# A nanobody against an alphaproteobacterial acyltransferase

The target is an acyltransferase from Alphaproteobacteria: MLRSEFLPVRARMRIMRWIGYDIHPSACIWSGAILRSKKLHLGPHAFINIGFFFDGHDHLEIAENVRIGQFVRVLTATHEIGPPDQRCLVGVRSGPVSISKGCWICSSVTILPNINVAEGCVIAAGAVVTRTTTPNGLYAGVPARLVRLLNGHATTTNISQPC

The starting nanobody, numbered sequentially along its chain, is: QVQLQESGGGLVQPGGSLRLSCAASGSFSRIRVMGWYRQVPGKERELVATINSKRKPFFADSARGRFTISRGNAKNTVYLQMNNLKPEDTAVYYCWSFGDGGSHGHTWGQGTQVTVSS

This is the structural model for those sequences.
Amino acid sequence: MLRSEFLPVRARMRIMRWIGYDIHPSACIWSGAILRSKKLHLGPHAFINIGFFFDGHDHLEIAENVRIGQFVRVLTATHEIGPPDQRCLVGVRSGPVSISKGCWICSSVTILPNINVAEGCVIAAGAVVTRTTTPNGLYAGVPARLVRLLNGHATTTNISQPC
Amino acid sequence: QVQLQESGGGLVQPGGSLRLSCAASGSFSRIRVMGWYRQVPGKERELVATINSKRKPFFADSARGRFTISRGNAKNTVYLQMNNLKPEDTAVYYCWSFGDGGSHGHTWGQGTQVTVSS
């Protein structure tokens, strides 16, 4: 039910908060999200488009005014690389992820464990974020690299996405 | 700009106890989650325990049952009580914090060494 495309989004969001998700009342998650734990914080006016995936092994913060495009994946766990006869060792390693305020995470981006996407960044569609970014950067590619710096000038208008 | 300062590390014999402390300072509105990670040389940092602003703890499997975590009255201090310590608990322990919506991302302390050996 919580993943239904036909359930009114506002009702789904209220149910999620009622069962214990730490989601600000002004934030919105569209349909198809897979959240593998409640170790997630979603800040004011944050918006997550369809098909979001959070693997749930460690903490994820999505701060104020973050916009997340379709089919974005956040990974907070990995494995040690083993010898040739078993590259994926059994033990799980985890690391928290944060997406700082004002970021725009475009569609199909993957964010790896132990990453802080610094405030005011734009992460271009399809990028794989493998390192913590610096503020106000446009990042693109696999692995994501800084393409250019963006205007760091504050915007005084905060526009909510309708749920 | 959250700054974290750890204390309480040291050398202890197997079966002993240590209490780690971490205090947050600097310019911030509210810290939602505080906790501890540890790192053995040559390995990645791993989660040990966290505690949120409602004092609800989470423990990694390696810590459950032996460690406890608490927050101070103002919620800007976190304590890790480590009991029945084992040689595999030897690591650098890092304080970690996670802010509110208008706050920064996560912040790491400088680390404190815990050594468990006979």
């Amino acid at each position: 039910m919580l993943r239904s495309e036909f359930l009114p989004v506002r009702a789904r969001m209220r149910i999620m908060r009622w069962i214990g998700y730490d989601i600000h009342p002004s934030a919105c998650i569209w349909s198809g999200a897979i959240l593998r734990s409640k170790k997630l914080h979603l800040g004011p006016h944050a918006f997550i488009n369809i098909g979001f995936f959070f693997d749930g092994h460690d903490h994820l913060e999505i701060a104020e005014n973050v916009r997340i495009g379709q089919f974005v994946r956040v990974l907070t766990a990995t494995h040690e690389i083993g010898p040739p006869d078993q590259r994926c060792l059994v033990g799980v390693r985890s690391g928290p992820v944060s997406i700082s305020k004002g970021c725009w995470i475009c569609s199909s981006v993957t964010i790896l464990p132990n990453i802080n996407v610094a405030e005011g960044c734009v992460i271009a569609a399809g990028a794989v974020v493998t390192r913590t970014t610096t503020p106000n950067g446009l990042y693109a590619g696999v692995p994501a690299r800084l393409v250019r710096l963006l205007n760091g000038h504050a915007t005084t208008t905060n526009i909510s996405q309708p749920c | 700009q959250v700054q974290l300062q750890e204390s309480g590390g040291g050398l202890v014999q197997p079966g002993g106890s240590l209490r780690l402390s971490c205090a947050a300072s600097g310019s911030f509105s509210r810290i939602r989650v505080m906790g501890w990670y540890r790192q053995v040389p040559g390995k990645e940092r791993e989660l040990v325990a966290t505690i949120n602003s409602k004092r609800k703890p989470f423990f990694a499997d390696s810590a459950r049952g032996r460690f406890t975590i608490s927050r101070g009255n103002a919620k800007n201090t976190v304590y890790l009580q480590m009991n029945n310590l084992k040689p595999e608990d030897t690591a650098v322990y890092y304080c970690w914090s996670f802010g509110d919506g208008g706050s920064h991302g996560h912040t790491w302390g400088q680390g404190t060494q815990v050594t468990v050996s006979s």

All structures and binding effects described here are computed predictions, and none is an experimental measurement.

## CDR3 and the surface around target His59

The first trial changes the binder's histidine 104 to arginine, and predicted binding is essentially unchanged. In this CDR3 position, histidine only grazes target Glu61, and arginine only grazes target Asn116. Elsewhere, binder Arg32 loses its salt bridge to target Asp22, at no evident net cost. The starting sequence remains the best design so far.

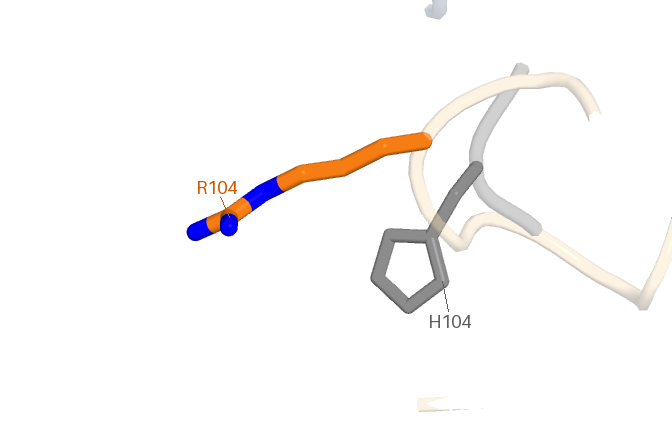
Histidine 104 to arginine, with the old side chain in gray and the new one in orange; target residues, blue in these close-ups, are too distant to appear here. Only one of the repeated predictions is pictured each time, with dashes for its possible hydrogen bonds; the discussion ignores those that don't recur across predictions.

Changing glycine 102 to glutamine, also in CDR3, leaves predicted affinity about the same. Glycine lies just within reach of target Lys101, while glutamine finds no lasting partner. Its amide could form hydrogen bonds, but apparently has nothing to bond to here. The change is not kept.

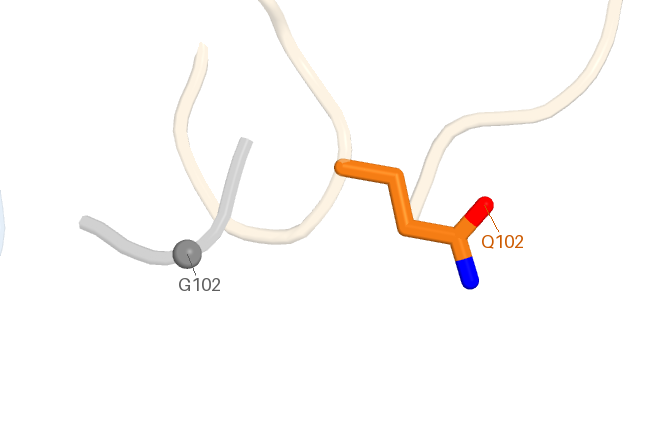
Glycine 102 to glutamine, with the old binder superimposed on the new pose and no target residue near enough to draw.

When CDR3's phenylalanine 98 is changed to lysine, predicted binding is weaker. The phenyl ring rests against target His59, Leu60, Glu61 and Ser98, whereas the lysine variant cannot be placed reliably on the target. A nearby glutamate might seem to invite a positive charge, but burying one costs hydration that a salt bridge may not repay. Phenylalanine stays.

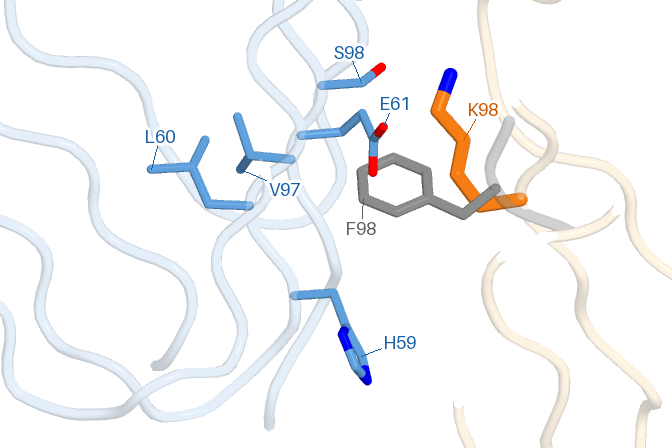
Phenylalanine 98 to lysine, with target His59, Leu60, Glu61, Val97 and Ser98.

Predicted affinity falls sharply with the change of threonine 50 to histidine in CDR2. Threonine sits against target His59, and with histidine the model no longer settles on a convincing complex. An imidazole ring is probably too bulky for the space that the small threonine fills. The change is discarded.

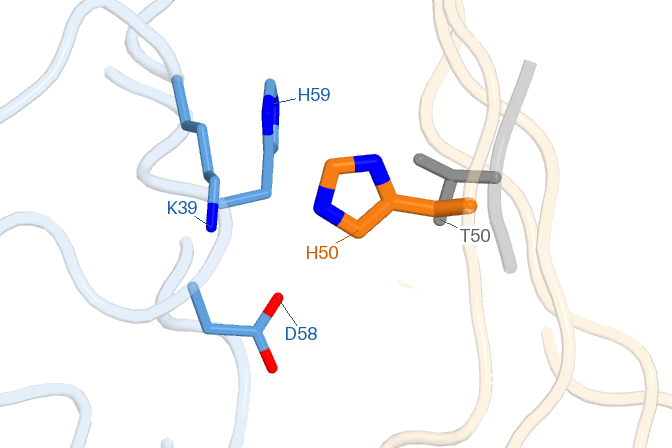
Threonine 50 to histidine, with target Lys39, Asp58 and His59.

With glycine 102 changed to histidine, predicted binding is again about the same. Like glutamine, histidine gives up glycine's faint contact with target Lys101 and makes no steady one of its own. Binder Trp108 also loses touch with target Pro96. Position 102 seems to lie outside the working interface, and the starting sequence is retained.

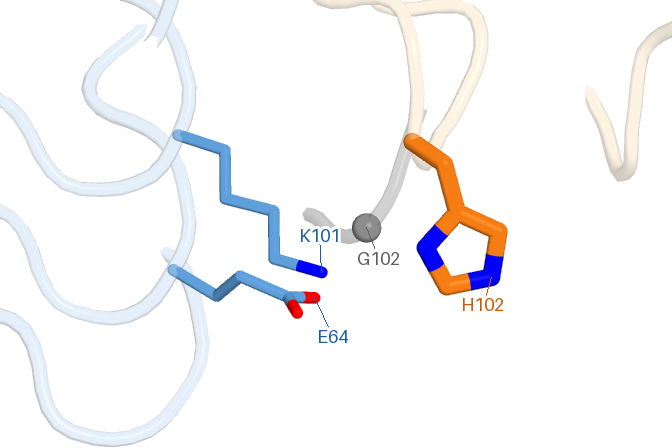
Glycine 102 to histidine, with target Glu64 and Lys101.

## CDR1 and CDR2, facing target His41, Lys39 and His59

The next trial changes arginine 32 to tyrosine in CDR1, and predicted affinity rises. Arginine forms a salt bridge with target Asp22, and both touches and hydrogen-bonds to target His41. Tyrosine keeps only the close contact with His41, and the binder shifts on the target. Binder Phe58 now reaches target Lys38 and His59, and binder Trp96 reaches target Glu61, while binder Phe98 moves off target His59 and Leu60.

The gain may come from this new seating as much as from the ring itself. An exposed salt bridge competes with water and can be worth less than it appears. The Tyr32 variant becomes the best design so far.

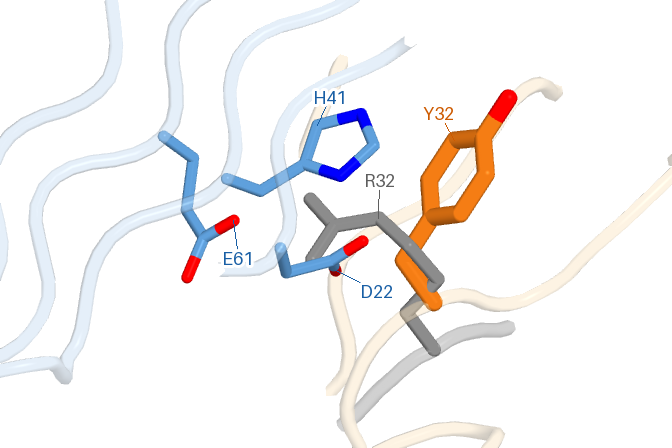
Arginine 32 to tyrosine, with target Asp22, His41 and Glu61.

Changing phenylalanine 58 to valine in CDR2 makes predicted binding much weaker. The ring lies against target Lys38, Lys39 and His59, and the valine variant has no dependable binding geometry. An aromatic face suits both the hydrocarbon stems of lysines and a histidine ring, and valine is probably too short to span them. Phenylalanine is kept.

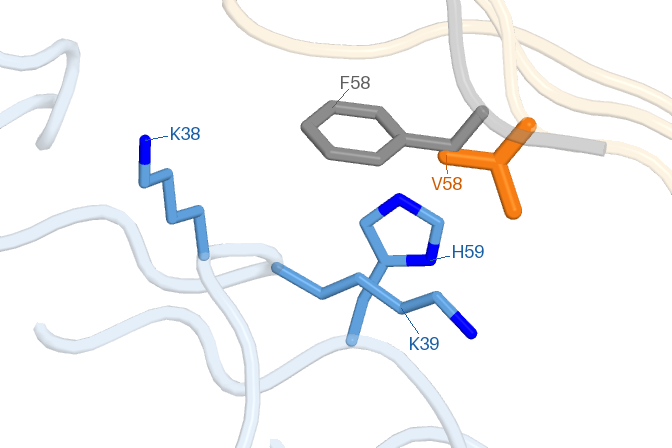
Phenylalanine 58 to valine, with target Lys38, Lys39 and His59.

Predicted affinity decreases when phenylalanine 58 is changed to tyrosine. The new side chain touches and hydrogen-bonds to target Lys39, but loses target Lys38 and His59, and binder Leu47 now meets His59. Accommodating the hydroxyl may pull the ring from its broader resting place, a loss that the hydrogen bond seems not to cover. This change is also dropped.

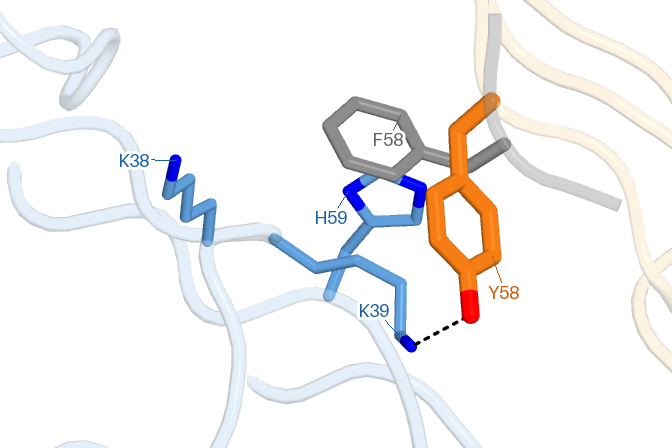
Phenylalanine 58 to tyrosine, with target Lys38, Lys39 and His59.

For threonine 50 to arginine, predicted affinity is far lower. In the best design so far, threonine hydrogen-bonds to target His59 as well as lying against it, while arginine yields no trustworthy complex. Together with the histidine result, this suggests a tight site with little room for a larger side chain, even with acidic target residues nearby. Threonine stays.

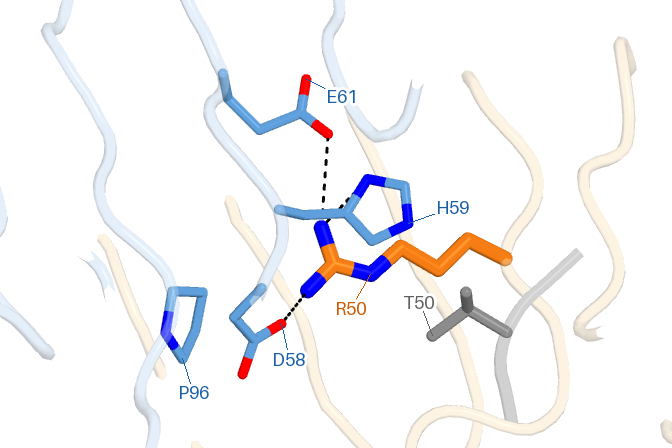
Threonine 50 to arginine, with target Asp58, His59, Glu61 and Pro96.

## Binder positions 98 and 58

The change of phenylalanine 98 to lysine is tried again, now alongside Tyr32, and predicted binding is greatly reduced. In the shifted complex the ring contacts target His41, Glu61 and Ser98, and lysine once more leaves the binder's placement uncertain. The penalty appears with both sets of neighbors, which suggests that the position is unsuited to lysine in either seating. The change is not adopted.

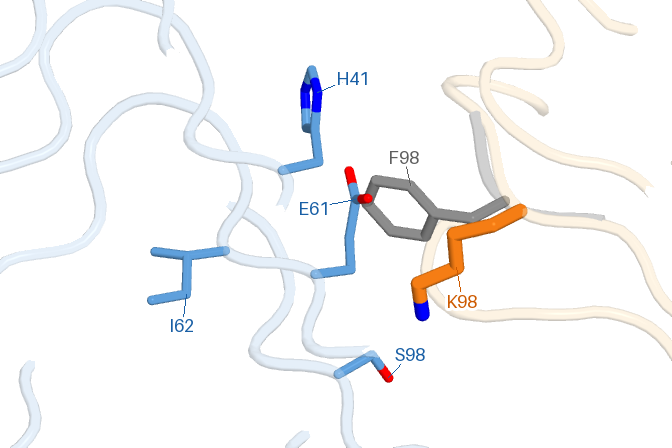
Phenylalanine 98 to lysine, with target His41, Glu61, Ile62 and Ser98.

With phenylalanine 58 changed to leucine, predicted affinity falls steeply. No reliable arrangement replaces the ring's contacts with target Lys38, Lys39 and His59. Leucine is hydrophobic and longer than valine, so the site seems to ask for a broad, flat shape as well as a nonpolar surface. The best design so far stands.

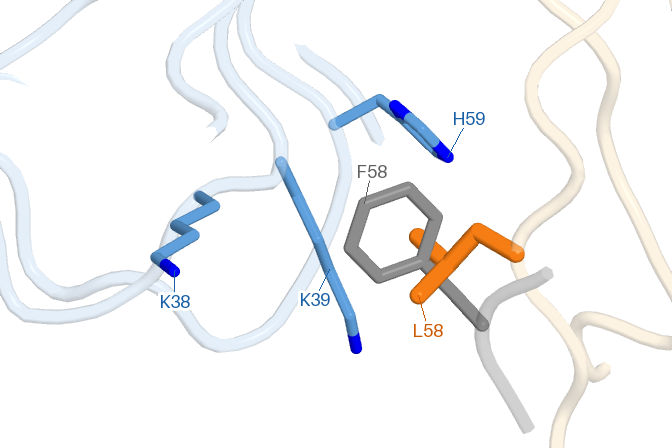
Phenylalanine 58 to leucine, with target Lys38, Lys39 and His59.

Changing phenylalanine 58 to aspartate also gives much weaker predicted binding. A carboxylate could in principle pair with target Lys38 or Lys39, yet the model finds no well-defined complex. Aspartate is short and strongly hydrated, and presumably cannot replace the ring's cover over those lysines and target His59. Phenylalanine remains.

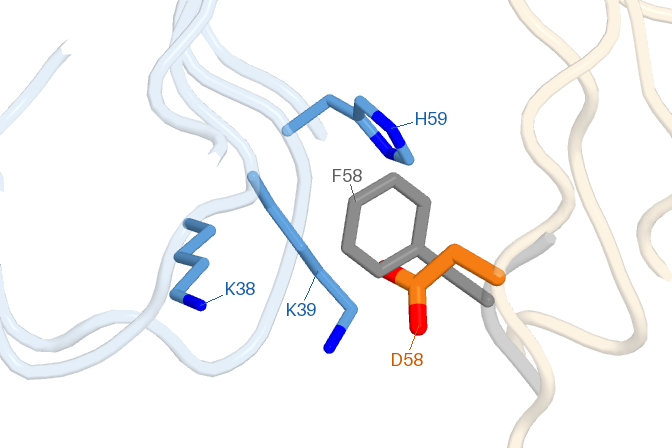
Phenylalanine 58 to aspartate, with target Lys38, Lys39 and His59.

Predicted affinity is far lower after phenylalanine 98 is changed to arginine. The ring's contacts with target His41, Glu61 and Ser98 give way to an uncertain placement of the binder. Arginine has a flat end group that can stack, yet it fares like lysine, pointing to their shared charge as the likely problem. The change is set aside.

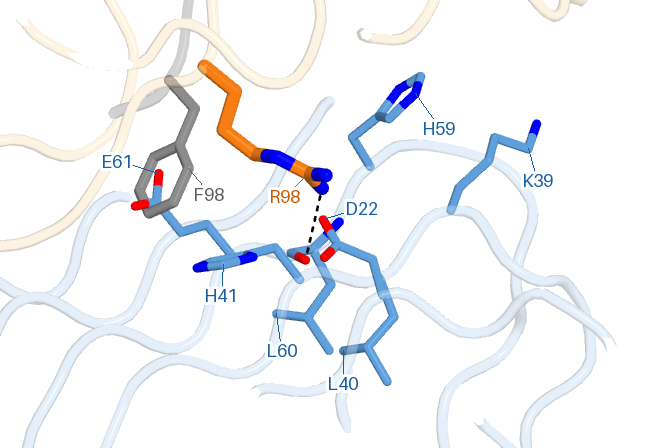
Phenylalanine 98 to arginine, with nearby target residues including His41, His59, Leu60 and Glu61.

## The surface around target Pro96 and the interface rim

One trial combines two CDR3 changes, tryptophan 96 to leucine and histidine 106 to phenylalanine, and predicted affinity increases. Tryptophan contacts target His59, Glu61 and Pro96, whereas leucine has no steady target partner. Histidine only brushes target Ser98 and Asn116, but phenylalanine settles across target Pro96, Val97, Ser98, Asn114, Ile115 and Asn116.

Binder Val33 and Phe98 gain contact with target His59, and Phe98 leaves target His41. Target Arg93 loses its salt bridge with binder Glu44 and comes near the like-charged binder Lys43. The phenyl ring plausibly suits this uncharged patch, and the smaller leucine may let the surfaces close differently, but neither change is tested alone, so the credit belongs to the pair. Both enter the best design so far.

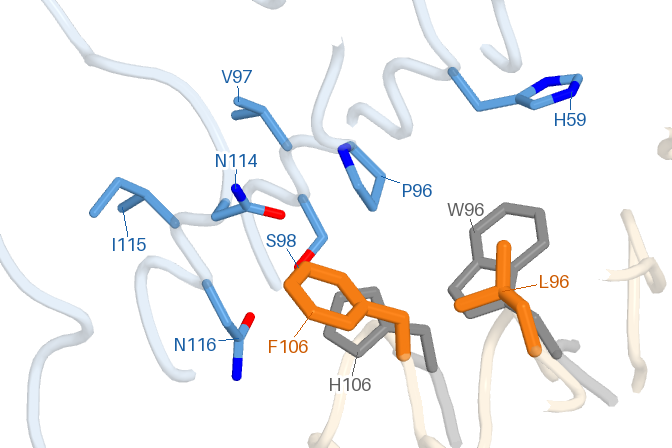
Tryptophan 96 to leucine and histidine 106 to phenylalanine, with target His59, Pro96, Val97, Ser98, Asn114, Ile115 and Asn116.

Changing serine 103 to leucine in CDR3 reduces predicted binding. Serine is at the edge of contact with target Glu119, and leucine only skims target Ser100 and Ala118. Binder Glu44 regains its salt bridge to target Arg93, binder Lys43 moves away from that arginine, and binder Leu47 meets target Lys39. These contacts do not explain the loss, though an exposed leucine may disturb the loop. Serine is kept.

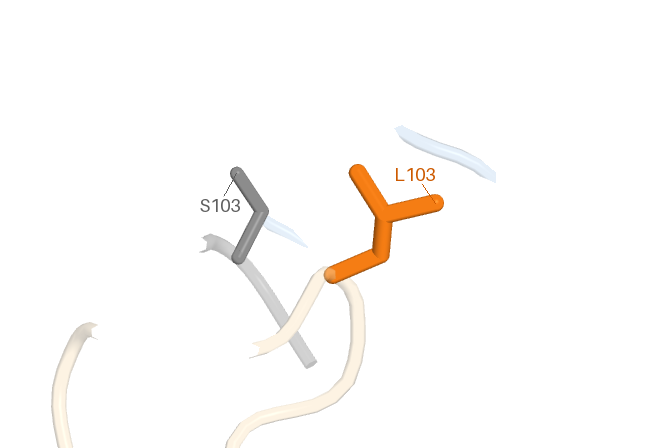
Serine 103 to leucine, with the old binder superimposed on the new pose and no target residue near enough to draw.

Predicted affinity holds about steady when CDR2's lysine 54 is changed to isoleucine. Lysine scarcely reaches target Asp22, whereas isoleucine rests against it and binder Ser53 hydrogen-bonds to it. Binder Glu44 again replaces Lys43 beside target Arg93. However, binder Asp100 approaches the like-charged target Glu64, and binder Phe98 loses target Ser98. Gains and losses may cancel, and the change is not carried forward.

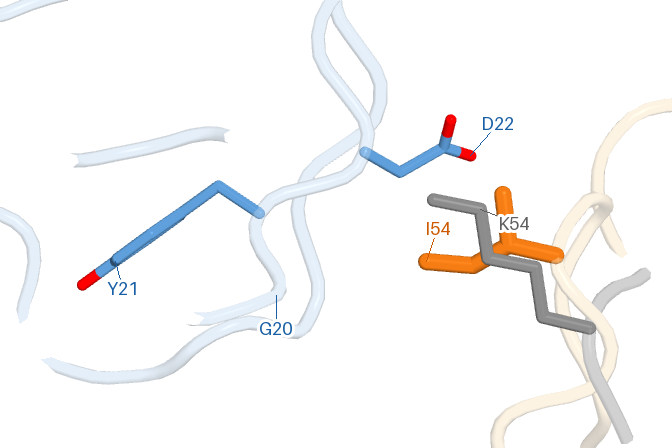
Lysine 54 to isoleucine, with target Gly20, Tyr21 and Asp22.

The change of glycine 99 to tyrosine in CDR3 leaves predicted binding essentially unchanged. Glycine lightly touches target Glu61, and the tyrosine ring finds no consistent partner, so its bulk seems to go unused. Elsewhere, binder Lys54 meets target Asp22, binder Glu44 lies against the like-charged target Glu80, and binder Lys43 leaves target Arg93. Binder Phe98 loses target Leu60 and Val97. Glycine stays.

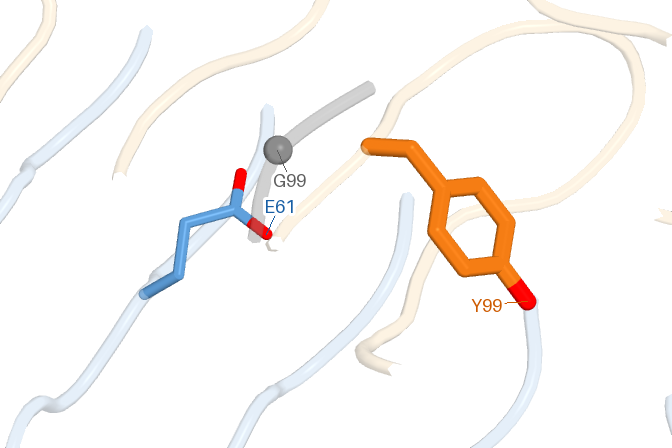
Glycine 99 to tyrosine, with target Glu61.

With phenylalanine 98 changed to methionine, predicted binding is stronger. Here the ring contacts target His59, Leu60, Glu61, Pro96, Val97 and Ser98, while methionine keeps just His59 and Pro96, so the contacts alone do not explain the gain. Methionine is flexible like lysine and arginine but uncharged, and may fit more easily than a rigid ring alongside binder Leu96 and Phe106. The change is kept.

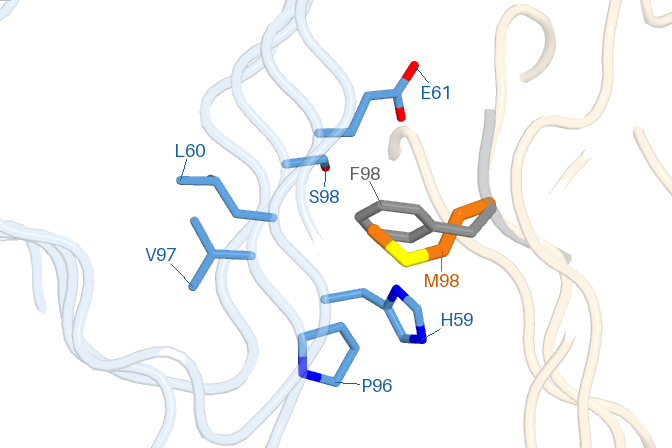
Phenylalanine 98 to methionine, with target His59, Leu60, Glu61, Pro96, Val97 and Ser98.

## The whole interface

The best design overall carries Tyr32, Leu96, Met98 and Phe106. Its predicted affinity is far higher than that of the starting nanobody, and its interface is modelled with confidence.

Its sequence is: QVQLQESGGGLVQPGGSLRLSCAASGSFSRIYVMGWYRQVPGKERELVATINSKRKPFFADSARGRFTISRGNAKNTVYLQMNNLKPEDTAVYYCLSMGDGGSHGFTWGQGTQVTVSS

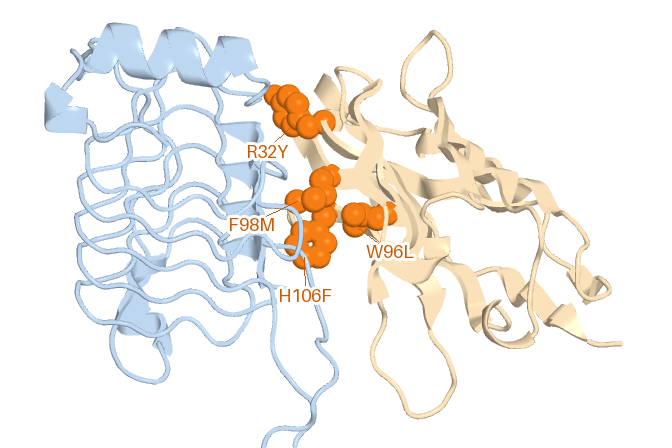
The whole final complex, with the target in pale blue, the binder in pale orange and the side chains that differ from the start as orange spheres.

The predictions favor a binder that surrounds target His59 with closely fitting, uncharged side chains. Binder Val33, Thr50, Phe58 and Met98 all meet this residue. Position 50 favors the small, hydrogen-bonding threonine over histidine or arginine. Position 58 favors a plain phenyl ring that also covers target Lys38 and Lys39; tyrosine does worse, and valine, leucine and aspartate far worse. Position 98 favors a nonpolar side chain, with methionine preferred in the final setting.

On the flanks, the predictions favor tyrosine at binder position 32, against target His41 and Glu61, and phenylalanine at 106, paired with leucine at 96, over the target's Pro96 to Ser98 and Asn114 to Asn116 stretches. From the framework, binder Tyr37 hydrogen-bonds to target Asp58 and binder Trp108 touches target Pro96, though neither is varied.

The predictions argue against bulk at position 50, charge at 58 or 98, and leucine at 103. The changes tried at 54, 99, 102 and 104 bring no clear benefit. On this target, a snug fit appears to count for more than an added salt bridge or hydrogen bond.